# A minibinder against the helical face of L-ornithine N(alpha)-acyltransferase

The surface this binder covers on L-ornithine N(alpha)-acyltransferase from Chromatiales is largely helical, a spread of leucine, alanine and aromatic side chains with several basic residues among them. The binder lays three helices, 66 residues in all, across it. Every structure and binding effect described here is computed, and none is measured.

Target sequence: MPITSATSAKVAATLVAELATTKEQMRESQRLRYRVFARELGAHVQMPLPGHEADRYDHYCHHLLVRDRHSGEVVASTRILTDTQSRLGGGFYSEAEFDFSPVLALPGRIIEIGRTCVAPAYRNGGAISVLWLALARFMVIHRVDYMIGCASIGLRDGGAQAQAITEQLRTSHFTPANLRTRPRDPLPRIVGDRPTDPPSGSLPPLLKAYLRLGARVCGEPCLDRAFNVADLPILLDVDRLDARYRRHFVHNRATTAVSTPIPPPIRTARHAHRATLR

Starting binder: SKEEKLFAKALDIAIAIGVYMFENADELENYLKYLEYVDKDSKSEEIKEDLKELKEIIDEIKKEEK

The binder's first helix sets Ile13, Ile17 and Met21 along the target helix bearing Trp132, Leu133 and Ala136. Its second helix meets the same stretch through Tyr31 and Tyr34, and its third reaches target Pro205 and Leu206. Each round mutates the baseline, meaning the best binder so far.

## Around target Trp132 and Leu133

Round 1 combines Lys5 to Glu with Ser44 to Phe, and predicted affinity decreases sharply. Neither original residue has a lasting contact with the target, and the variant cannot be placed reliably, so contacts do not explain the loss.

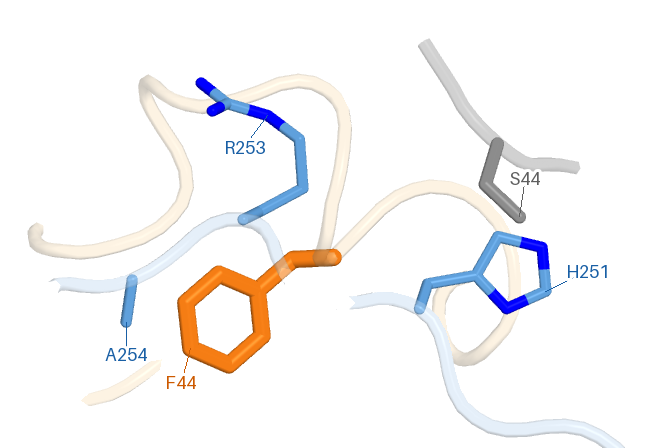
Ser44 to Phe, overlaid on the earlier pose near target His251, Arg253 and Ala254, with the old side chain gray, the new one orange and target residues blue. Dashes in these pictures mark polar contacts in a single prediction; the text counts only contacts that most of the models share.

In round 2, Glu4 to Ser with Tyr31 to Trp is predicted to weaken binding. Glu4 has no steady partner, while Tyr31 rests against target Ser129 and Trp132. An indole may be too bulky there, although the variant's position is too uncertain to tell.

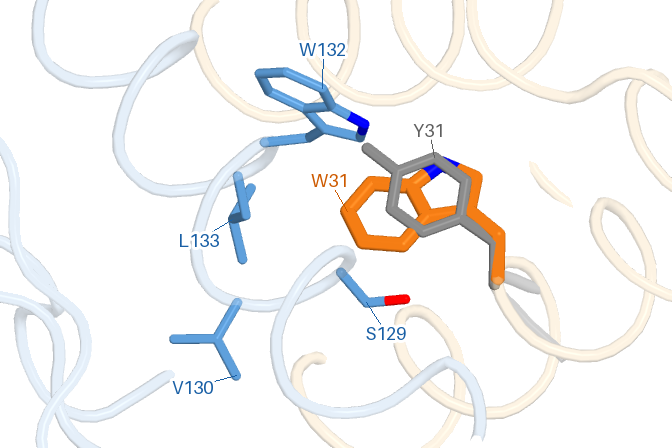
Tyr31 to Trp, overlaid on the earlier pose beside target Ser129, Trp132 and Leu133.

Phe22 to Lys and Ile47 to Thr, in round 3, are predicted to be severely damaging. Phe22, in the loop after the first helix, covers target Ile128 and Trp132, and Ile47 makes no stable target contact. No dependable pose emerges, but a charge on that hydrophobic patch is plausibly costly.

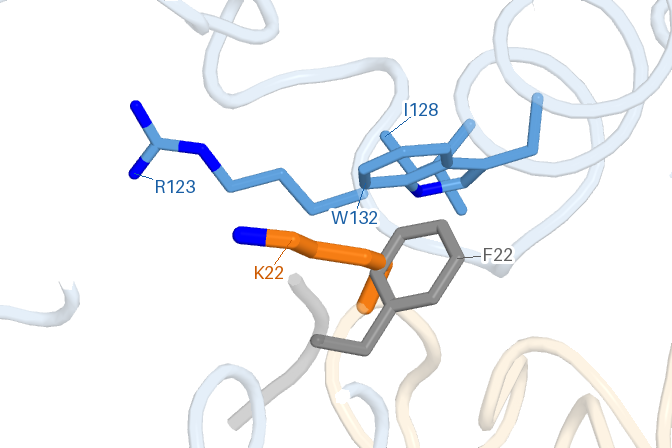
Phe22 to Lys, with target Arg123, Ile128 and Trp132.

Round 4 pairs Val19 to Leu with Tyr31 to His, and predicted affinity decreases. Val19 nestles among target Ala209, Tyr210 and Leu213, where leucine might be crowded, and histidine would offer target Trp132 a smaller, more polar ring. Without a reliable pose, both remain guesses. The starting design is still the baseline.

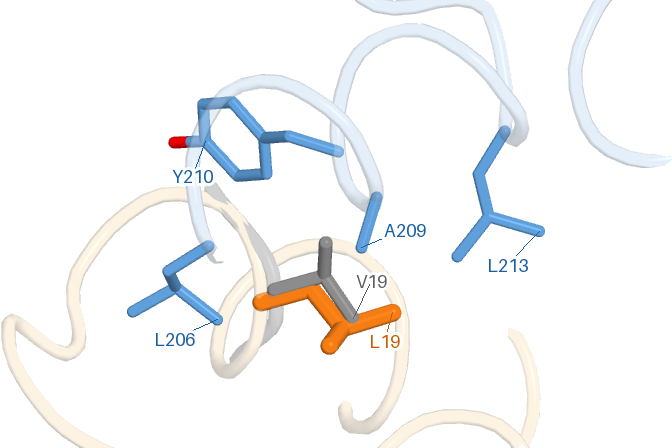
Val19 to Leu, among target Leu206, Ala209, Tyr210 and Leu213.

## The first helix, from target Arg137 to Tyr245

Round 5 makes Phe7 to Glu and Asp39 to Phe, and the modelled interface improves greatly. Phe7 lies against target Leu133 and Arg137, whereas Glu7 forms a salt bridge with that arginine. On the second helix, Phe39 replaces an unengaged aspartate and covers target Leu133. The pair seems to divide the work, matching charge to arginine and a nonpolar ring to leucine, though their contributions cannot be separated. The binder also shifts, pairing its Asp12 with target Arg246. Both mutations enter the baseline.

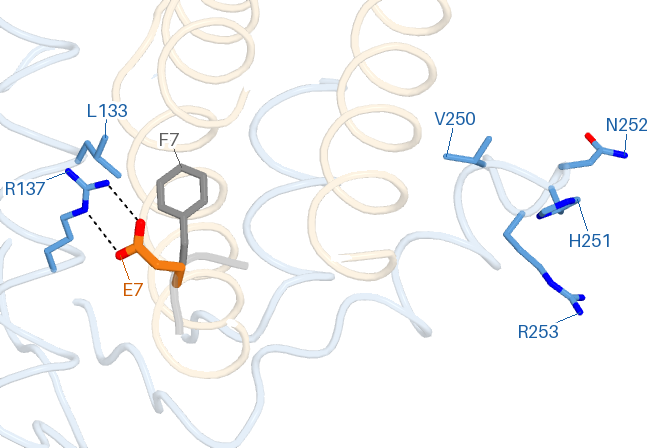
Phe7 to Glu, beside target Leu133 and Arg137.

Asp12 to Arg with Tyr31 to Phe, in round 6, is predicted to strengthen binding. Position 12 trades its salt bridge to target Arg246 for one to Asp242 and leans on target Tyr245. Phe31 keeps the contacts with target Ser129 and Trp132, suggesting that the hydroxyl is dispensable. As the pose adjusts, binder Tyr20 gains a hydrogen bond to the backbone of target Cys150. Both mutations are carried forward.

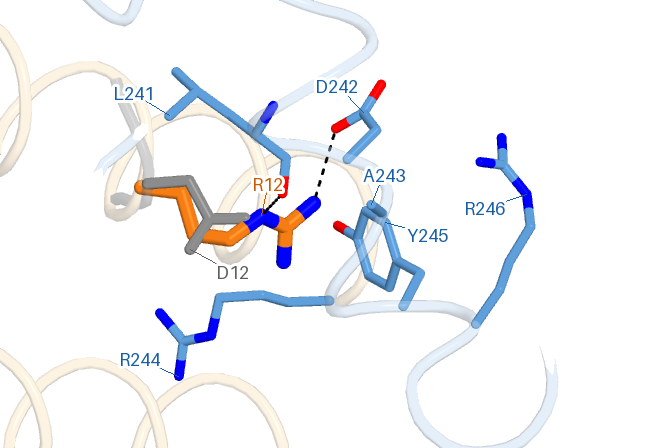
Asp12 to Arg, with target Asp242, Tyr245 and Arg246.

With Glu7 to Tyr and Glu46 to Ile in round 7, the modelled interface deteriorates. Tyr7 only grazes target Arg137, and position 46 has no steady partner in either form. The binder moves, and its Ile13 loses target Met139 and Val238. The missing salt bridge is a likely cause, and the baseline keeps both glutamates.

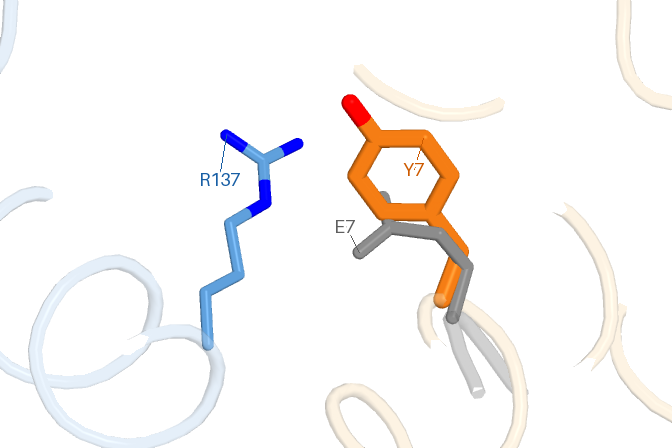
Glu7 to Tyr near target Arg137, with the old binder overlaid on the new pose.

Round 8 introduces Arg12 to Lys and Lys33 to Glu, and predicted affinity increases. Lys12 stays against target Tyr245 but gives up the salt bridge to Asp242. Where Lys33 merely brushes target Ile3 and Ser8, Glu33 makes a backbone hydrogen bond to Ser8. Such a bond does not require glutamate, so the contacts explain the gain only partly. This variant becomes the baseline.

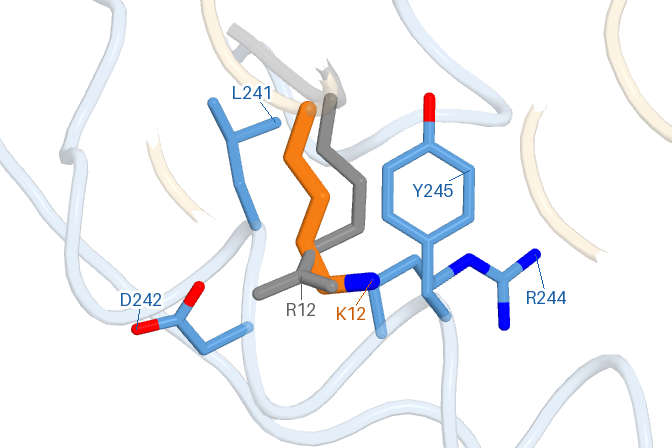
Arg12 to Lys, with target Leu241, Asp242 and Tyr245.

## Between target Leu206, Tyr210 and Trp132

In round 9, Tyr20 to Ala and Glu23 to Asp leave predicted affinity about the same. Tyr20 touches target Met147 and Tyr210 and bonds to the Cys150 backbone. In a shifted pose, Ala20 instead meets target Arg212 and Leu213, with a backbone hydrogen bond to the arginine. Loop position 23 loses only glancing contacts. New contacts, including binder Met21 against target Ala209, may offset the lost ring. The baseline stands.

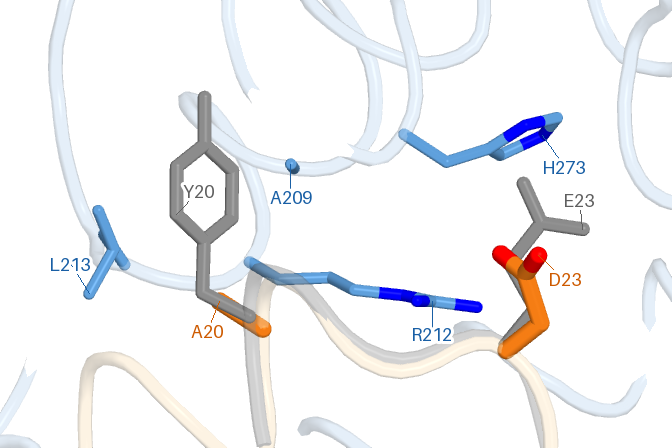
Tyr20 to Ala and Glu23 to Asp near target Ala209, Arg212, Leu213 and His273, with the old binder overlaid on the new pose.

Met21 to Tyr with Ile61 to Trp, in round 10, is predicted to be damaging. Tyr21 retains methionine's contact with target Trp132 and adds Ile128, while Trp61 sits on target Pro205 and Leu206 just as isoleucine does. No partner is lost, so the contacts offer no clear reason. Neither mutation is kept.

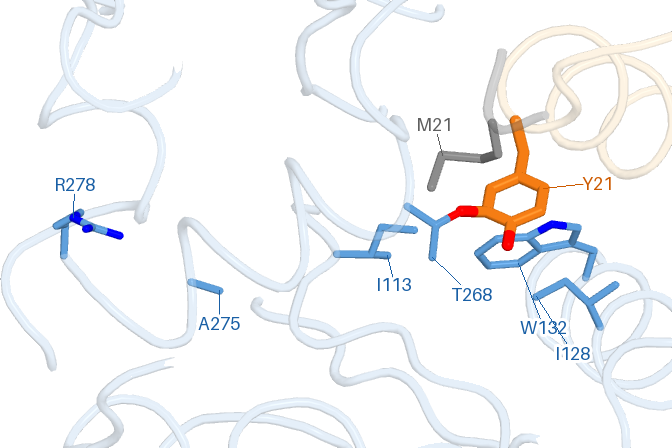
Met21 to Tyr, beside target Ile113, Ile128 and Trp132.

## The target's N terminus and the Ser129 to Trp132 patch

Round 11 brings Asn30 to Trp and Phe31 to Glu, which are predicted to weaken binding greatly. Asn30 hydrogen-bonds to the backbone of target Met1 and Ile3, whereas Trp30 lies against target Ser8, Val11, Asn124 and Gly126. Glu31 keeps target Ser129 but loses Trp132, and the displaced binder lifts its Ile17 off target Leu135 and Ala136. A carboxylate probably suits this aromatic neighbourhood poorly, though the bulk of Trp30 may also contribute.

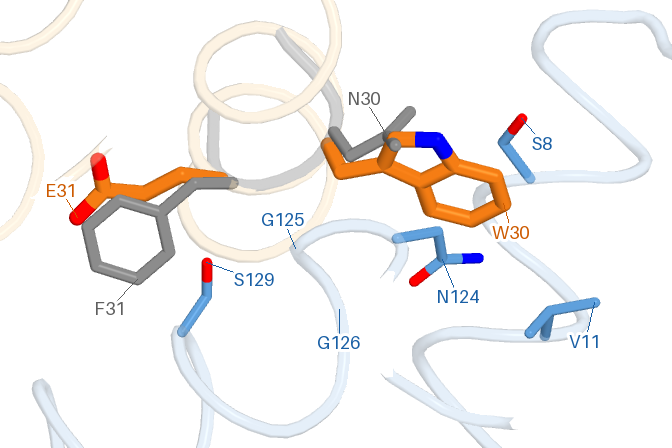
Asn30 to Trp and Phe31 to Glu near target Ser8, Val11, Asn124 and Ser129, with the old binder overlaid on the new pose.

In round 12, Met21 to Tyr with Asp50 to Ser is predicted to be tolerated, with no real change. Tyr21 keeps target Trp132 and adds Ile113, position 50 loses a faint touch on target Tyr245, and binder Glu60 gains a salt bridge to target Arg212. Since tyrosine is accommodated here, Trp61 becomes the likelier cause of the loss in round 10.

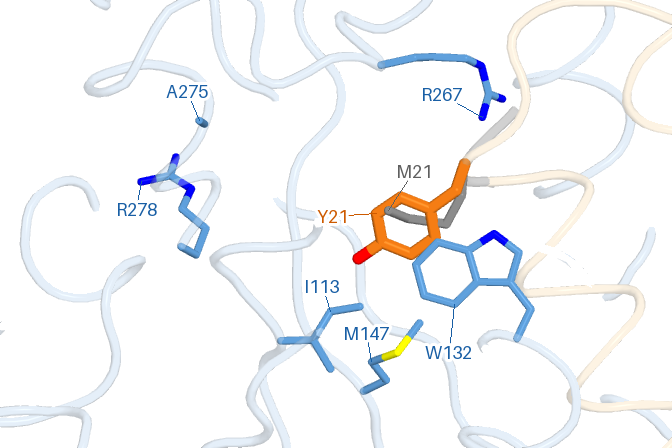
Met21 to Tyr, with target Ile113, Trp132 and Met147.

Asn30 to Gly and Glu33 to Lys, in round 13, leave predicted affinity essentially level. Gly30 gives up asparagine's hydrogen bonds to the target's N terminus, while Lys33 keeps the backbone bond to target Ser8 and rests on Ile3. Either the lost bonds are worth little or the two mutations compensate for each other.

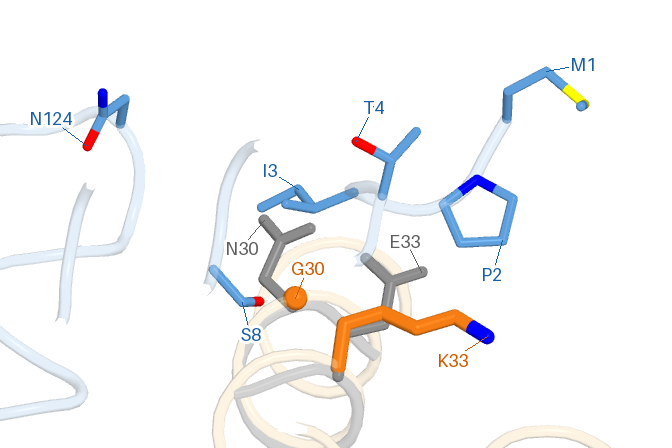
Glu33 to Lys and Asn30 to Gly, beside target Met1, Pro2, Ile3 and Ser8.

Round 14 joins Met21 to Tyr with Glu23 to Asp, and the predicted effect is neutral. Tyr21 again adds target Ile113 to its Trp132 contact, and Asp23, like the glutamate, only skims target Leu206. The larger ring apparently adds contact without benefit. The baseline is unchanged since round 8.

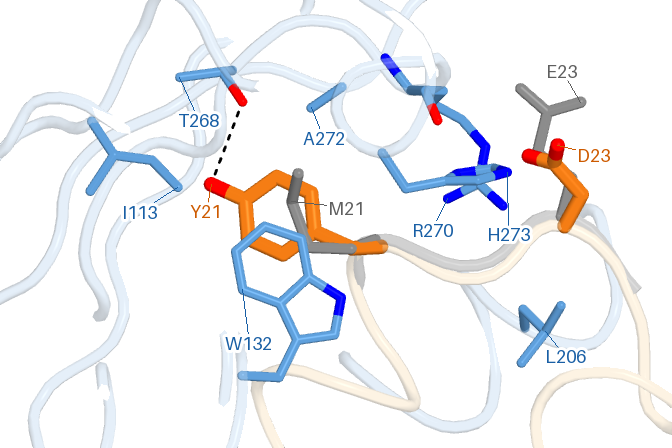
Met21 to Tyr and Glu23 to Asp, with target Ile113, Trp132, Leu206 and Arg270.

With Phe31 to His and Tyr37 to Trp in round 15, the modelled interface deteriorates markedly. His31 still touches target Ser129 and Trp132 and even hydrogen-bonds to the serine. Trp37 covers target Ser8, Ala9 and Ala12, as tyrosine does. Elsewhere, binder Ile17 loses target Ala136, and binder Tyr20 and Asn30 lose their bonds to the backbone of target Cys150 and Ile3. Both histidine variants fare poorly, which suggests that a polar ring is unwelcome at 31, but neither isolates it.

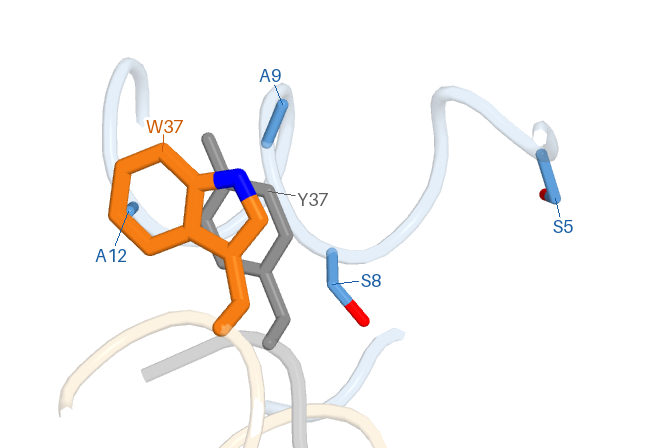
Tyr37 to Trp, with target Ser5, Ser8, Ala9 and Ala12.

## The interface as a whole

The best design comes from round 8 and is predicted to bind far more strongly than the start. Its net changes are Phe7 to Glu, Asp12 to Lys, Tyr31 to Phe, Lys33 to Glu and Asp39 to Phe.

Final binder: SKEEKLEAKALKIAIAIGVYMFENADELENFLEYLEYVFKDSKSEEIKEDLKELKEIIDEIKKEEK

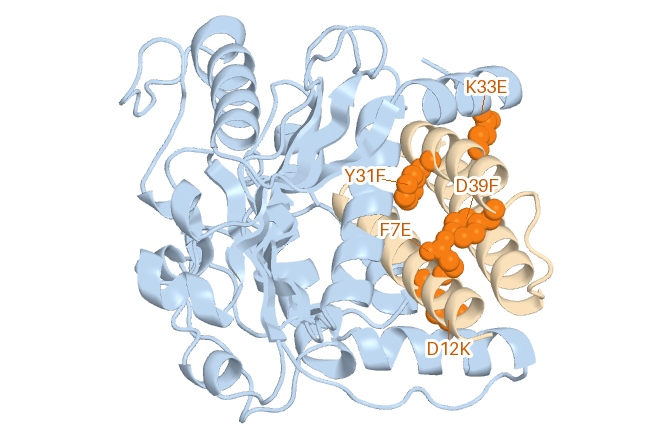
The final complex, with the target pale blue, the binder pale orange and side chains that differ from the start as orange spheres.

The predictions favor a hydrophobic centre over target Trp132, Leu133 and Ala136, supplied by binder Ile13, Ile17, Phe22, Phe31, Tyr34 and Phe39. Beside it they favor moderately sized aliphatic residues, with Val19 against target Ala209 and Leu213, and Ile61 against target Pro205 and Leu206. Toward the edge, they prefer an acid at binder position 7 facing target Arg137, and a long basic side chain at 12 along target Tyr245. Binder positions 20, 21, 23 and 50 appear more forgiving.

Because every mutation comes with a partner, these preferences are inferences. They argue against charge at 22 or 31, histidine or tryptophan at 31, and extra bulk at 19 or 61. They also discourage adding a contact or hydrogen bond at the expense of the nonpolar centre.